Designing a minibinder against an AIG2-like protein

The surface covered by the binder was made largely of loops, with a short stretch of helix and a few strand residues alongside. It belonged to a gamma-glutamylcyclotransferase AIG2-like domain-containing protein from Rhodobacterales. All structures and binding changes here came from a model's predictions for each variant, and none was measured.

Target sequence: MTNFFGYGSLVNLKTHKYLNPHPTEIEGWKREWVSSSIHNIAFLSVIPCNFTILQGMRASTKNIGWHALDSRETGYKRHDLPQYGMQMYIGDPAYIDKNIKKPILLSYLDCVIQGFYQHFGREGVAAFFQTTNNWDHPILDDRNSPQYPRSTILSENELNLVNKHLENL

Starting binder, 71 residues: KIRKPFGLSSRDMSRLQREYFRRRLEKYGDDLSPAVRDSLFDMLDNDGPLDEIEFEDEDDAEAFLNIFGIQ

Predicted starting complex, target first:
Amino acid sequence: MTNFFGYGSLVNLKTHKYLNPHPTEIEGWKREWVSSSIHNIAFLSVIPCNFTILQGMRASTKNIGWHALDSRETGYKRHDLPQYGMQMYIGDPAYIDKNIKKPILLSYLDCVIQGFYQHFGREGVAAFFQTTNNWDHPILDDRNSPQYPRSTILSENELNLVNKHLENL
Amino acid sequence: KIRKPFGLSSRDMSRLQREYFRRRLEKYGDDLSPAVRDSLFDMLDNDGPLDEIEFEDEDDAEAFLNIFGIQ
Repeated sequence: MTNFFGYGSLVNLKTHKYLNPHPTEIEGWKREWVSSSIHNIAFLSVIPCNFTILQGMRASTKNIGWHALDSRETGYKRHDLPQYGMQMYIGDPAYIDKNIKKPILLSYLDCVIQGFYQHFGREGVAAFFQTTNNWDHPILDDRNSPQYPRSTILSENELNLVNKHLENL
Repeated sequence: KIRKPFGLSSRDMSRLQREYFRRRLEKYGDDLSPAVRDSLFDMLDNDGPLDEIEFEDEDDAEAFLNIFGIQ
């Protein structure tokens, strides 16, 4: 199978050129922030969660291949979603620190939310926050010097949308 | 200019981090030019300054960030 399901930065099509991207959703999973033992930041993973609909992005590896995508997805393992004909990346437990709430890079969060806004609108951004656990990580505001390698430039409207949701946390 | 991985320095890397990145470089290092790949192996083996690397080739810079950077 050559299709993947992205639920974080892979939703933002500014971050990759994989083939035939299509907004989609899966059931039974929820996003969560987890701490990396490798890079000392938080990153997005997923956990089983009955009766939850998780929005994301389907695309094909036929043009670029799995090797390149695996290289990008540091600290993850591939997980089969056979009922959907897709694979997704789940944080590898060997590289998750369960004891410390490491910071979320704001440049990373901006990139993710821009992707959800572009493909699912304001309701999709609200759903992202509602279907993501562990918001008790500190947020490191690196917007003046973005540290996320795939950081993107957000419009004023996009920045205001991110800020509004962060204020309501 | 070449972006570097957040919070990563070979001088401060734990043994777990070093072994992890060495395995990734072995697996994905063919995406790098041979000279850059060899230099990165040397830096990992000798605790060199990984966060001070600058690349002239954008393909090498991208491959470096994929191998060593955050997702």

The binder's first helix lay across target I38, H39, T74 and Y95, while its C-terminal tail reached target Y148 to R150. Each variant was made from, and compared with, the best design so far, called the incumbent. All substitutions refer to the binder.

1. Q71L, at the binder's C-terminus, was expected to leave affinity about the same. Leucine gave up glutamine's hydrogen bond to the target T74 backbone and its contact with E73, but still touched F43 and Y76 and added Y108. Backbone hydrogen bonds to target Y148 and R150 survived, so nonpolar contact may have offset the polar loss. The starting design remained the incumbent.

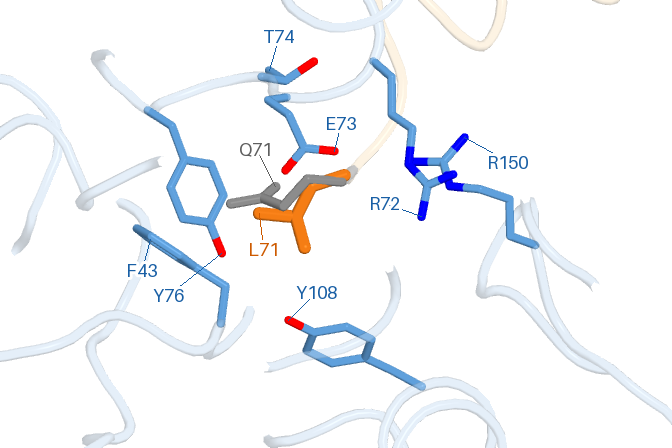
Q71L near target F43, T74, Y76 and Y108, with the old side chain gray, the new one orange and target residues blue. Dashes in these pictures mark polar contacts in a single prediction; a bond that most other predictions lack is treated as absent in the text.

2. Together, Q17S and R23Y in the first helix were expected to reduce affinity sharply. Binder Q17 had rested on target I38 and hydrogen-bonded to its backbone, while R23 had bonded to target Y95. Serine may have been too short, or tyrosine a poor replacement for flexible arginine, but the variant could not be placed reliably and the effects were inseparable. Neither was kept.

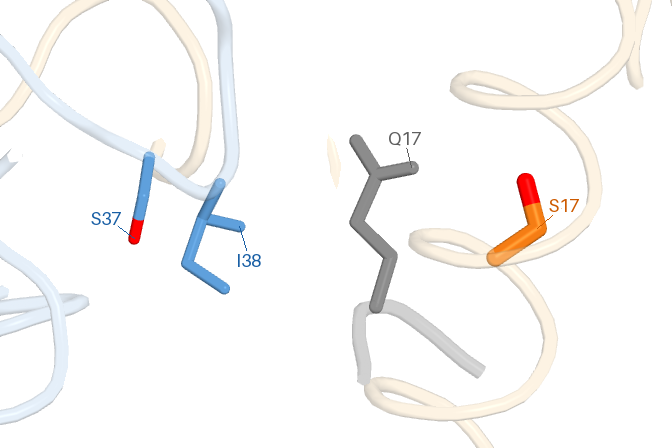
Q17S beside target S37 and I38, with the variant laid onto the earlier pose.

3. For R3V, in the binder's N-terminal strand, little change in affinity was expected. Arginine had touched target P149 and hydrogen-bonded to the backbone of P146, Y148 and P149, whereas valine made no lasting contact. Those bonds apparently contributed little. The incumbent stood.

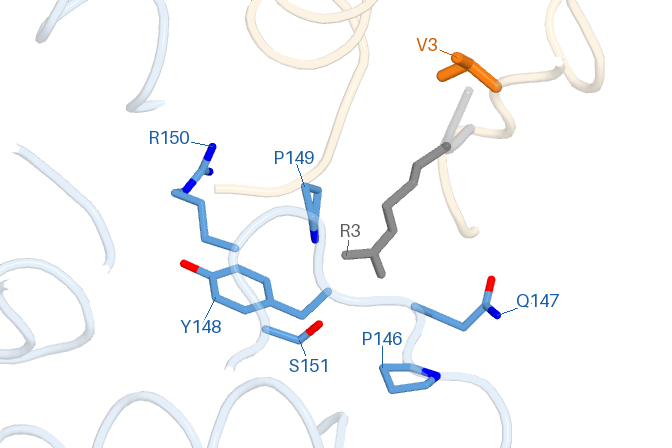
R3V beside the target segment from P146 to S151.

4. K27N, late in the first helix, was likewise expected to have no clear effect on affinity. Lysine had only grazed target H67, and asparagine hydrogen-bonded to it through its own backbone. That peripheral bond brought no evident advantage, and K27 stayed.

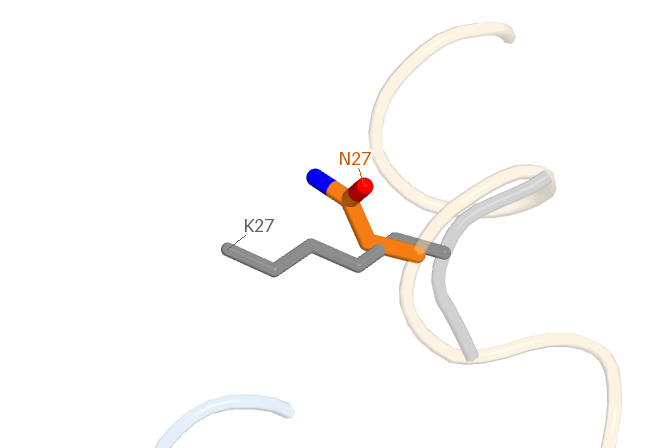
K27N, with no target residue close enough to be drawn.

5. Pairing P49S, in a loop, with F64P, in the third helix, was expected to reduce affinity. Neither original residue had consistently touched the target, yet the variant's binding position became uncertain. Proline lacks the amide hydrogen that helices use, so a disturbed third helix was plausible, although P49S could also have contributed. The pair was dropped.

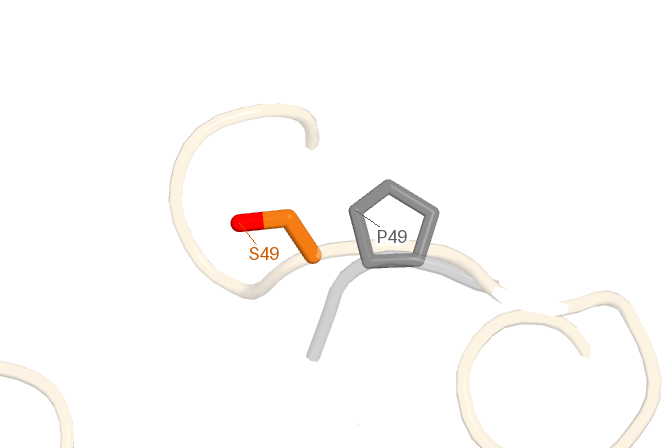
P49S, with no target residue near enough to show.

6. With Y20F and F21K in the first helix, affinity was expected to fall. Binder Y20 had lain against target I38, T74 and Y95 and hydrogen-bonded to the G75 backbone, while F21 had covered I38 and H39. The pair removed a hydroxyl and put a charge on a partly nonpolar patch. Either might have hurt, and no dependable complex emerged to distinguish them. The incumbent was retained.

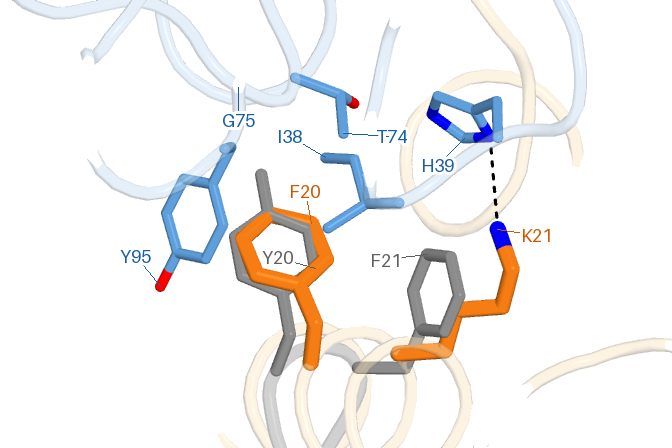
Y20F and F21K among target I38, H39, T74, G75 and Y95.

7. R24H, in the first helix, was expected to enhance affinity. Arginine had hydrogen-bonded to target T74 and the S71 backbone, while histidine simply rested against T74. Binder Y20 gained a hydrogen bond to T74, G69 lost its backbone bond there, and Q71 left target E73 and Y76. A compact polar ring may have fitted beside T74 better than a long charged chain. This variant became the incumbent.

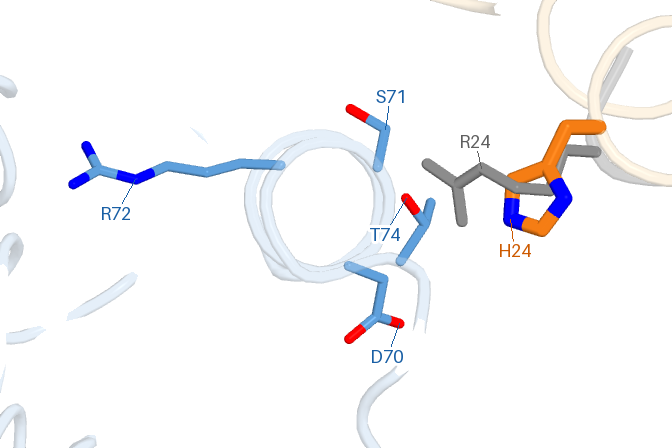
R24H next to target D70, S71, R72 and T74.

8. The loop substitution L8K was expected to enhance affinity. Neither leucine nor lysine held a contact with the target, although binder N66 gained a hydrogen bond to target S71. Any benefit was presumably indirect, since the local contacts offered no explanation. K8 joined H24 in the incumbent.

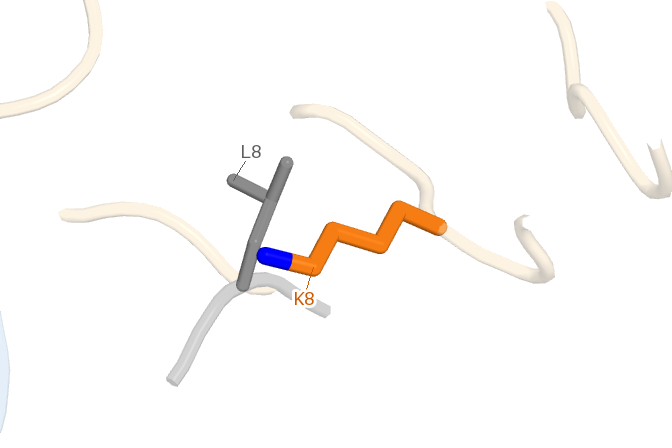
L8K, with the old binder laid onto the new pose and no target residue close enough to be drawn.

9. Q71P was expected to reduce affinity. The terminal proline lost glutamine's hydrogen bond to target T74, lay against Y76 and kept the backbone bonds to Y148 and R150. Binder L65 gained contact with target P149 and I70 a backbone bond to R150, but N66 lost its hydrogen bond to R150. The rigid ring may have shifted the tail unfavorably in this background. Glutamine stayed.

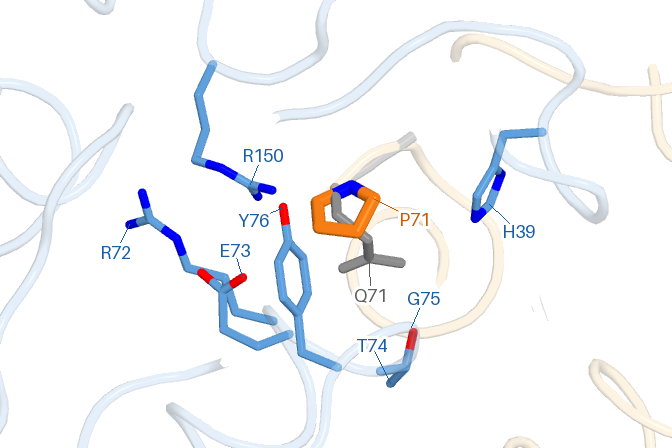
Q71P among target H39, T74, Y76 and R150.

10. P5R in the N-terminal strand and L40A in the second helix were jointly expected to enhance affinity. Neither position engaged the target consistently, before or after. The contacts therefore did not explain the gain, and neither substitution could be credited alone. Both were carried forward.

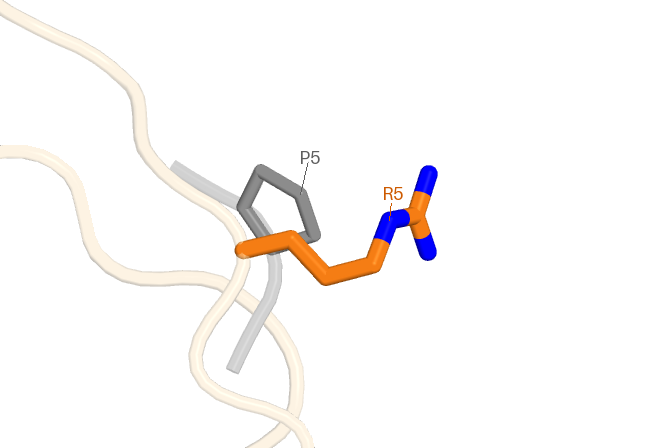
P5R, with no target residue within drawing range.

11. A large drop in affinity was expected from Y20Q combined with F68I. Binder Y20 had contacted target I38, T74, G75 and Y95, hydrogen-bonding to T74 and the G75 backbone, whereas F68, in the third helix, had only brushed H39. Losing the broad tyrosine ring seemed the likelier cause, but the variant had no trustworthy bound arrangement and neither change was tested alone. Both were discarded.

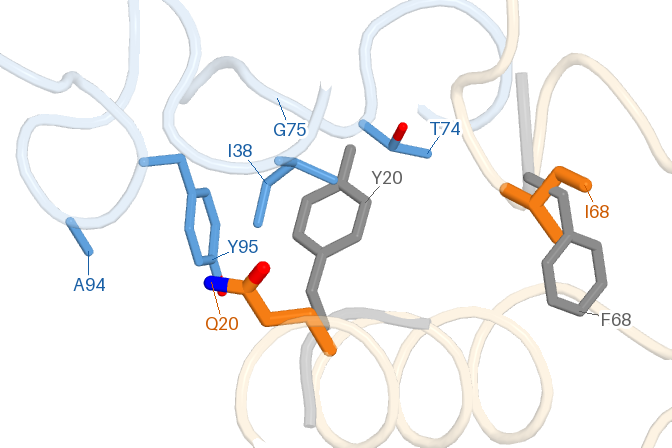
Y20Q and F68I, laid onto the earlier pose, with target I38, T74, G75 and Y95.

12. L16Y, in the first helix, was expected to reduce affinity greatly. Tyrosine kept leucine's contacts with target I38 and Y95, and added contact with S37 and hydrogen bonds to S37 and the A94 backbone. However, binder Q17 no longer rested on I38, and H24 lost a hydrogen bond that it had by then formed to the T74 backbone. The bulkier ring may have displaced the helix, so that new local bonds came at its neighbors' expense. Leucine was kept.

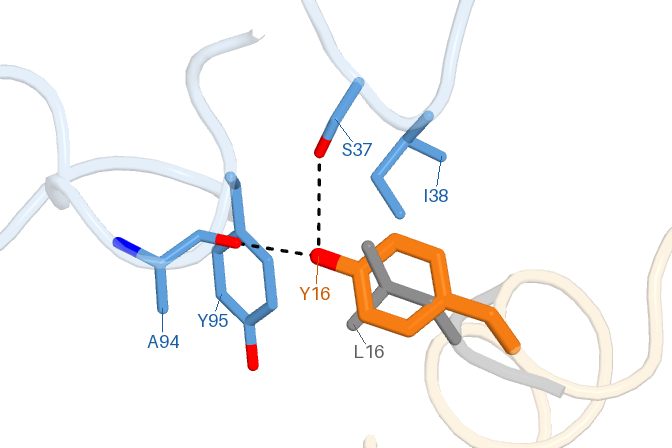
L16Y near target S37, I38, A94 and Y95.

13. L16M and H24F together were expected to reduce affinity substantially. Binder L16 had touched target I38 and Y95, and H24 had rested on T74 and bonded to its backbone. Methionine changed the nonpolar shape, while phenylalanine removed the side chain's capacity to hydrogen-bond. With the modelled complex uncertain, either could have been responsible. The incumbent held.

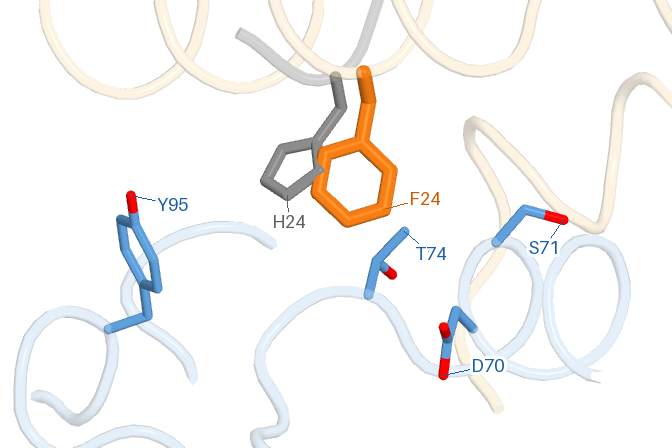
H24F beside target D70, S71, T74 and Y95.

14. K4R, in the N-terminal strand, combined with Q71P was expected to enhance affinity. Position 4 made no persistent target contact with either residue. Proline kept contact with target E73 and the backbone bond to Y148 and added Y76, while losing hydrogen bonds to T74 and R150. Binder H24 gained contact with target S71 and a bond to its backbone, and L65 reached P149. Meanwhile, binder L16 left target I38, and Y20 lost its T74 bond and its packing against G75. Q71P alone had fared worse in variant 9, so the difference could have come from K4R, the intervening P5R and L40A, or their interplay with proline. Both substitutions entered the incumbent.

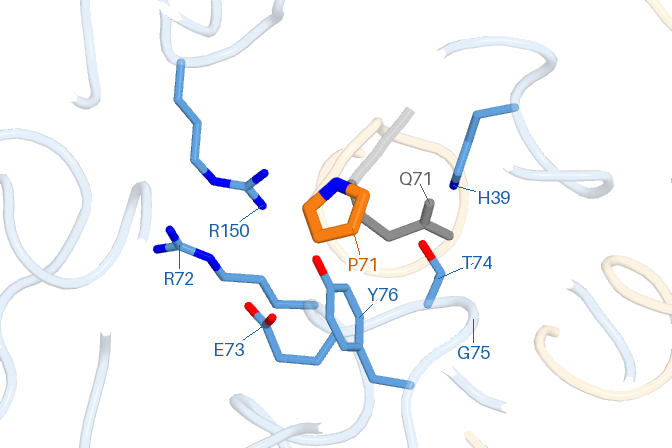
Q71P with target H39, E73, T74, Y76 and R150.

15. Affinity was expected to stay much the same with S9D, in a loop, and R18K, in the first helix. Neither site had a stable target contact in either design, consistent with tolerance of an added negative charge and a conservative swap. They were not adopted.

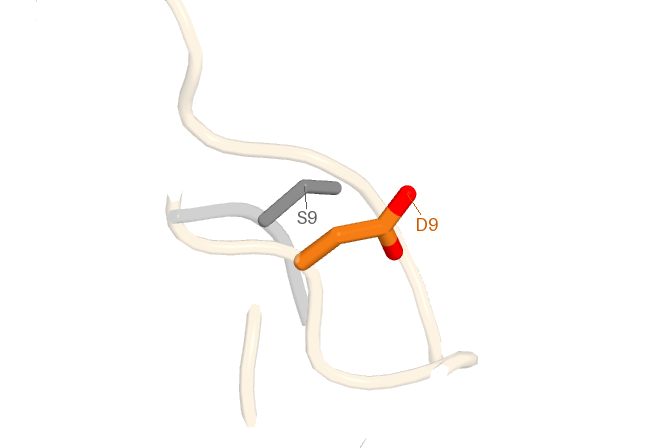
S9D, with no target residue close enough to appear.

16. Lengthening a third-helix side chain by N66Q was expected to reduce affinity. Asparagine had touched target S71 and R72 and hydrogen-bonded to R150, whereas glutamine kept only R72. Binder Q17 gained a bond to target N40 and P71 a contact with H39, but D31 lost a bond to H67. The extra methylene probably put the amide out of position for R150. Asparagine remained.

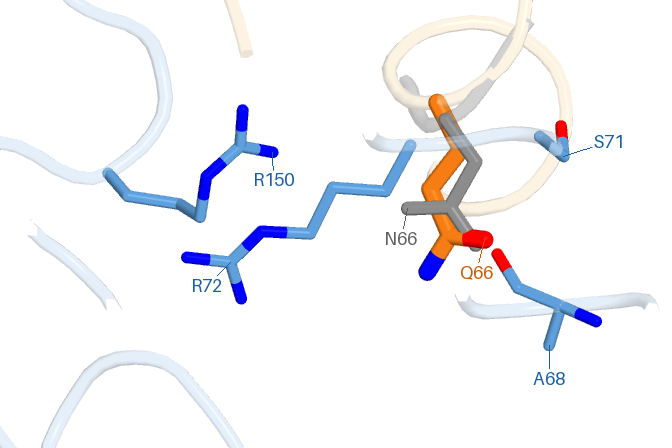
N66Q among target A68, S71, R72 and R150.

The best design was variant 14, carrying K4R, P5R, L8K, R24H, L40A and Q71P. Its interface was modelled with confidence, and its expected affinity was far above that of the start.

Final binder: KIRRRFGKSSRDMSRLQREYFRRHLEKYGDDLSPAVRDSAFDMLDNDGPLDEIEFEDEDDAEAFLNIFGIP

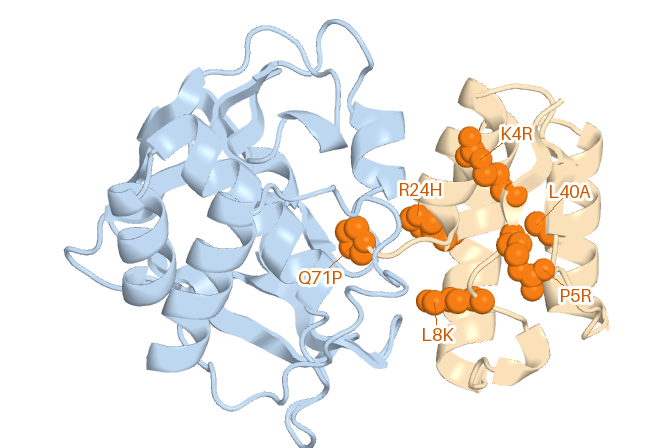
The final complex, with the target pale blue, the binder pale orange and side chains that differ from the start as orange spheres.

For this target, the predictions favored a first helix with leucine at 16 against target Y95 and aromatic Y20 and F21 over I38. Binder Q17 and R23 supplied hydrogen bonds to the target I38 backbone and Y95, although these two, like Y20 and F21, were only changed in pairs. Compact, polar histidine was preferred to arginine at 24, beside target S71 and T74, with binder Y28 and D31 extending the interface to H67.

At the other end, the predictions favored the short amide of binder N66 toward target R150, in a design with nonpolar L65 and I70 against P149 and tail backbone bonds to H39, T74, Y148 and R150. Binder position 71 tolerated leucine, while proline's value depended on context. The predictions argued against tyrosine at 16 and glutamine at 66 and, less certainly, against stripping the ring or hydroxyl from Y20 or placing proline in the third helix. Added hydrogen bonds were favorable only as far as the surrounding fit allowed.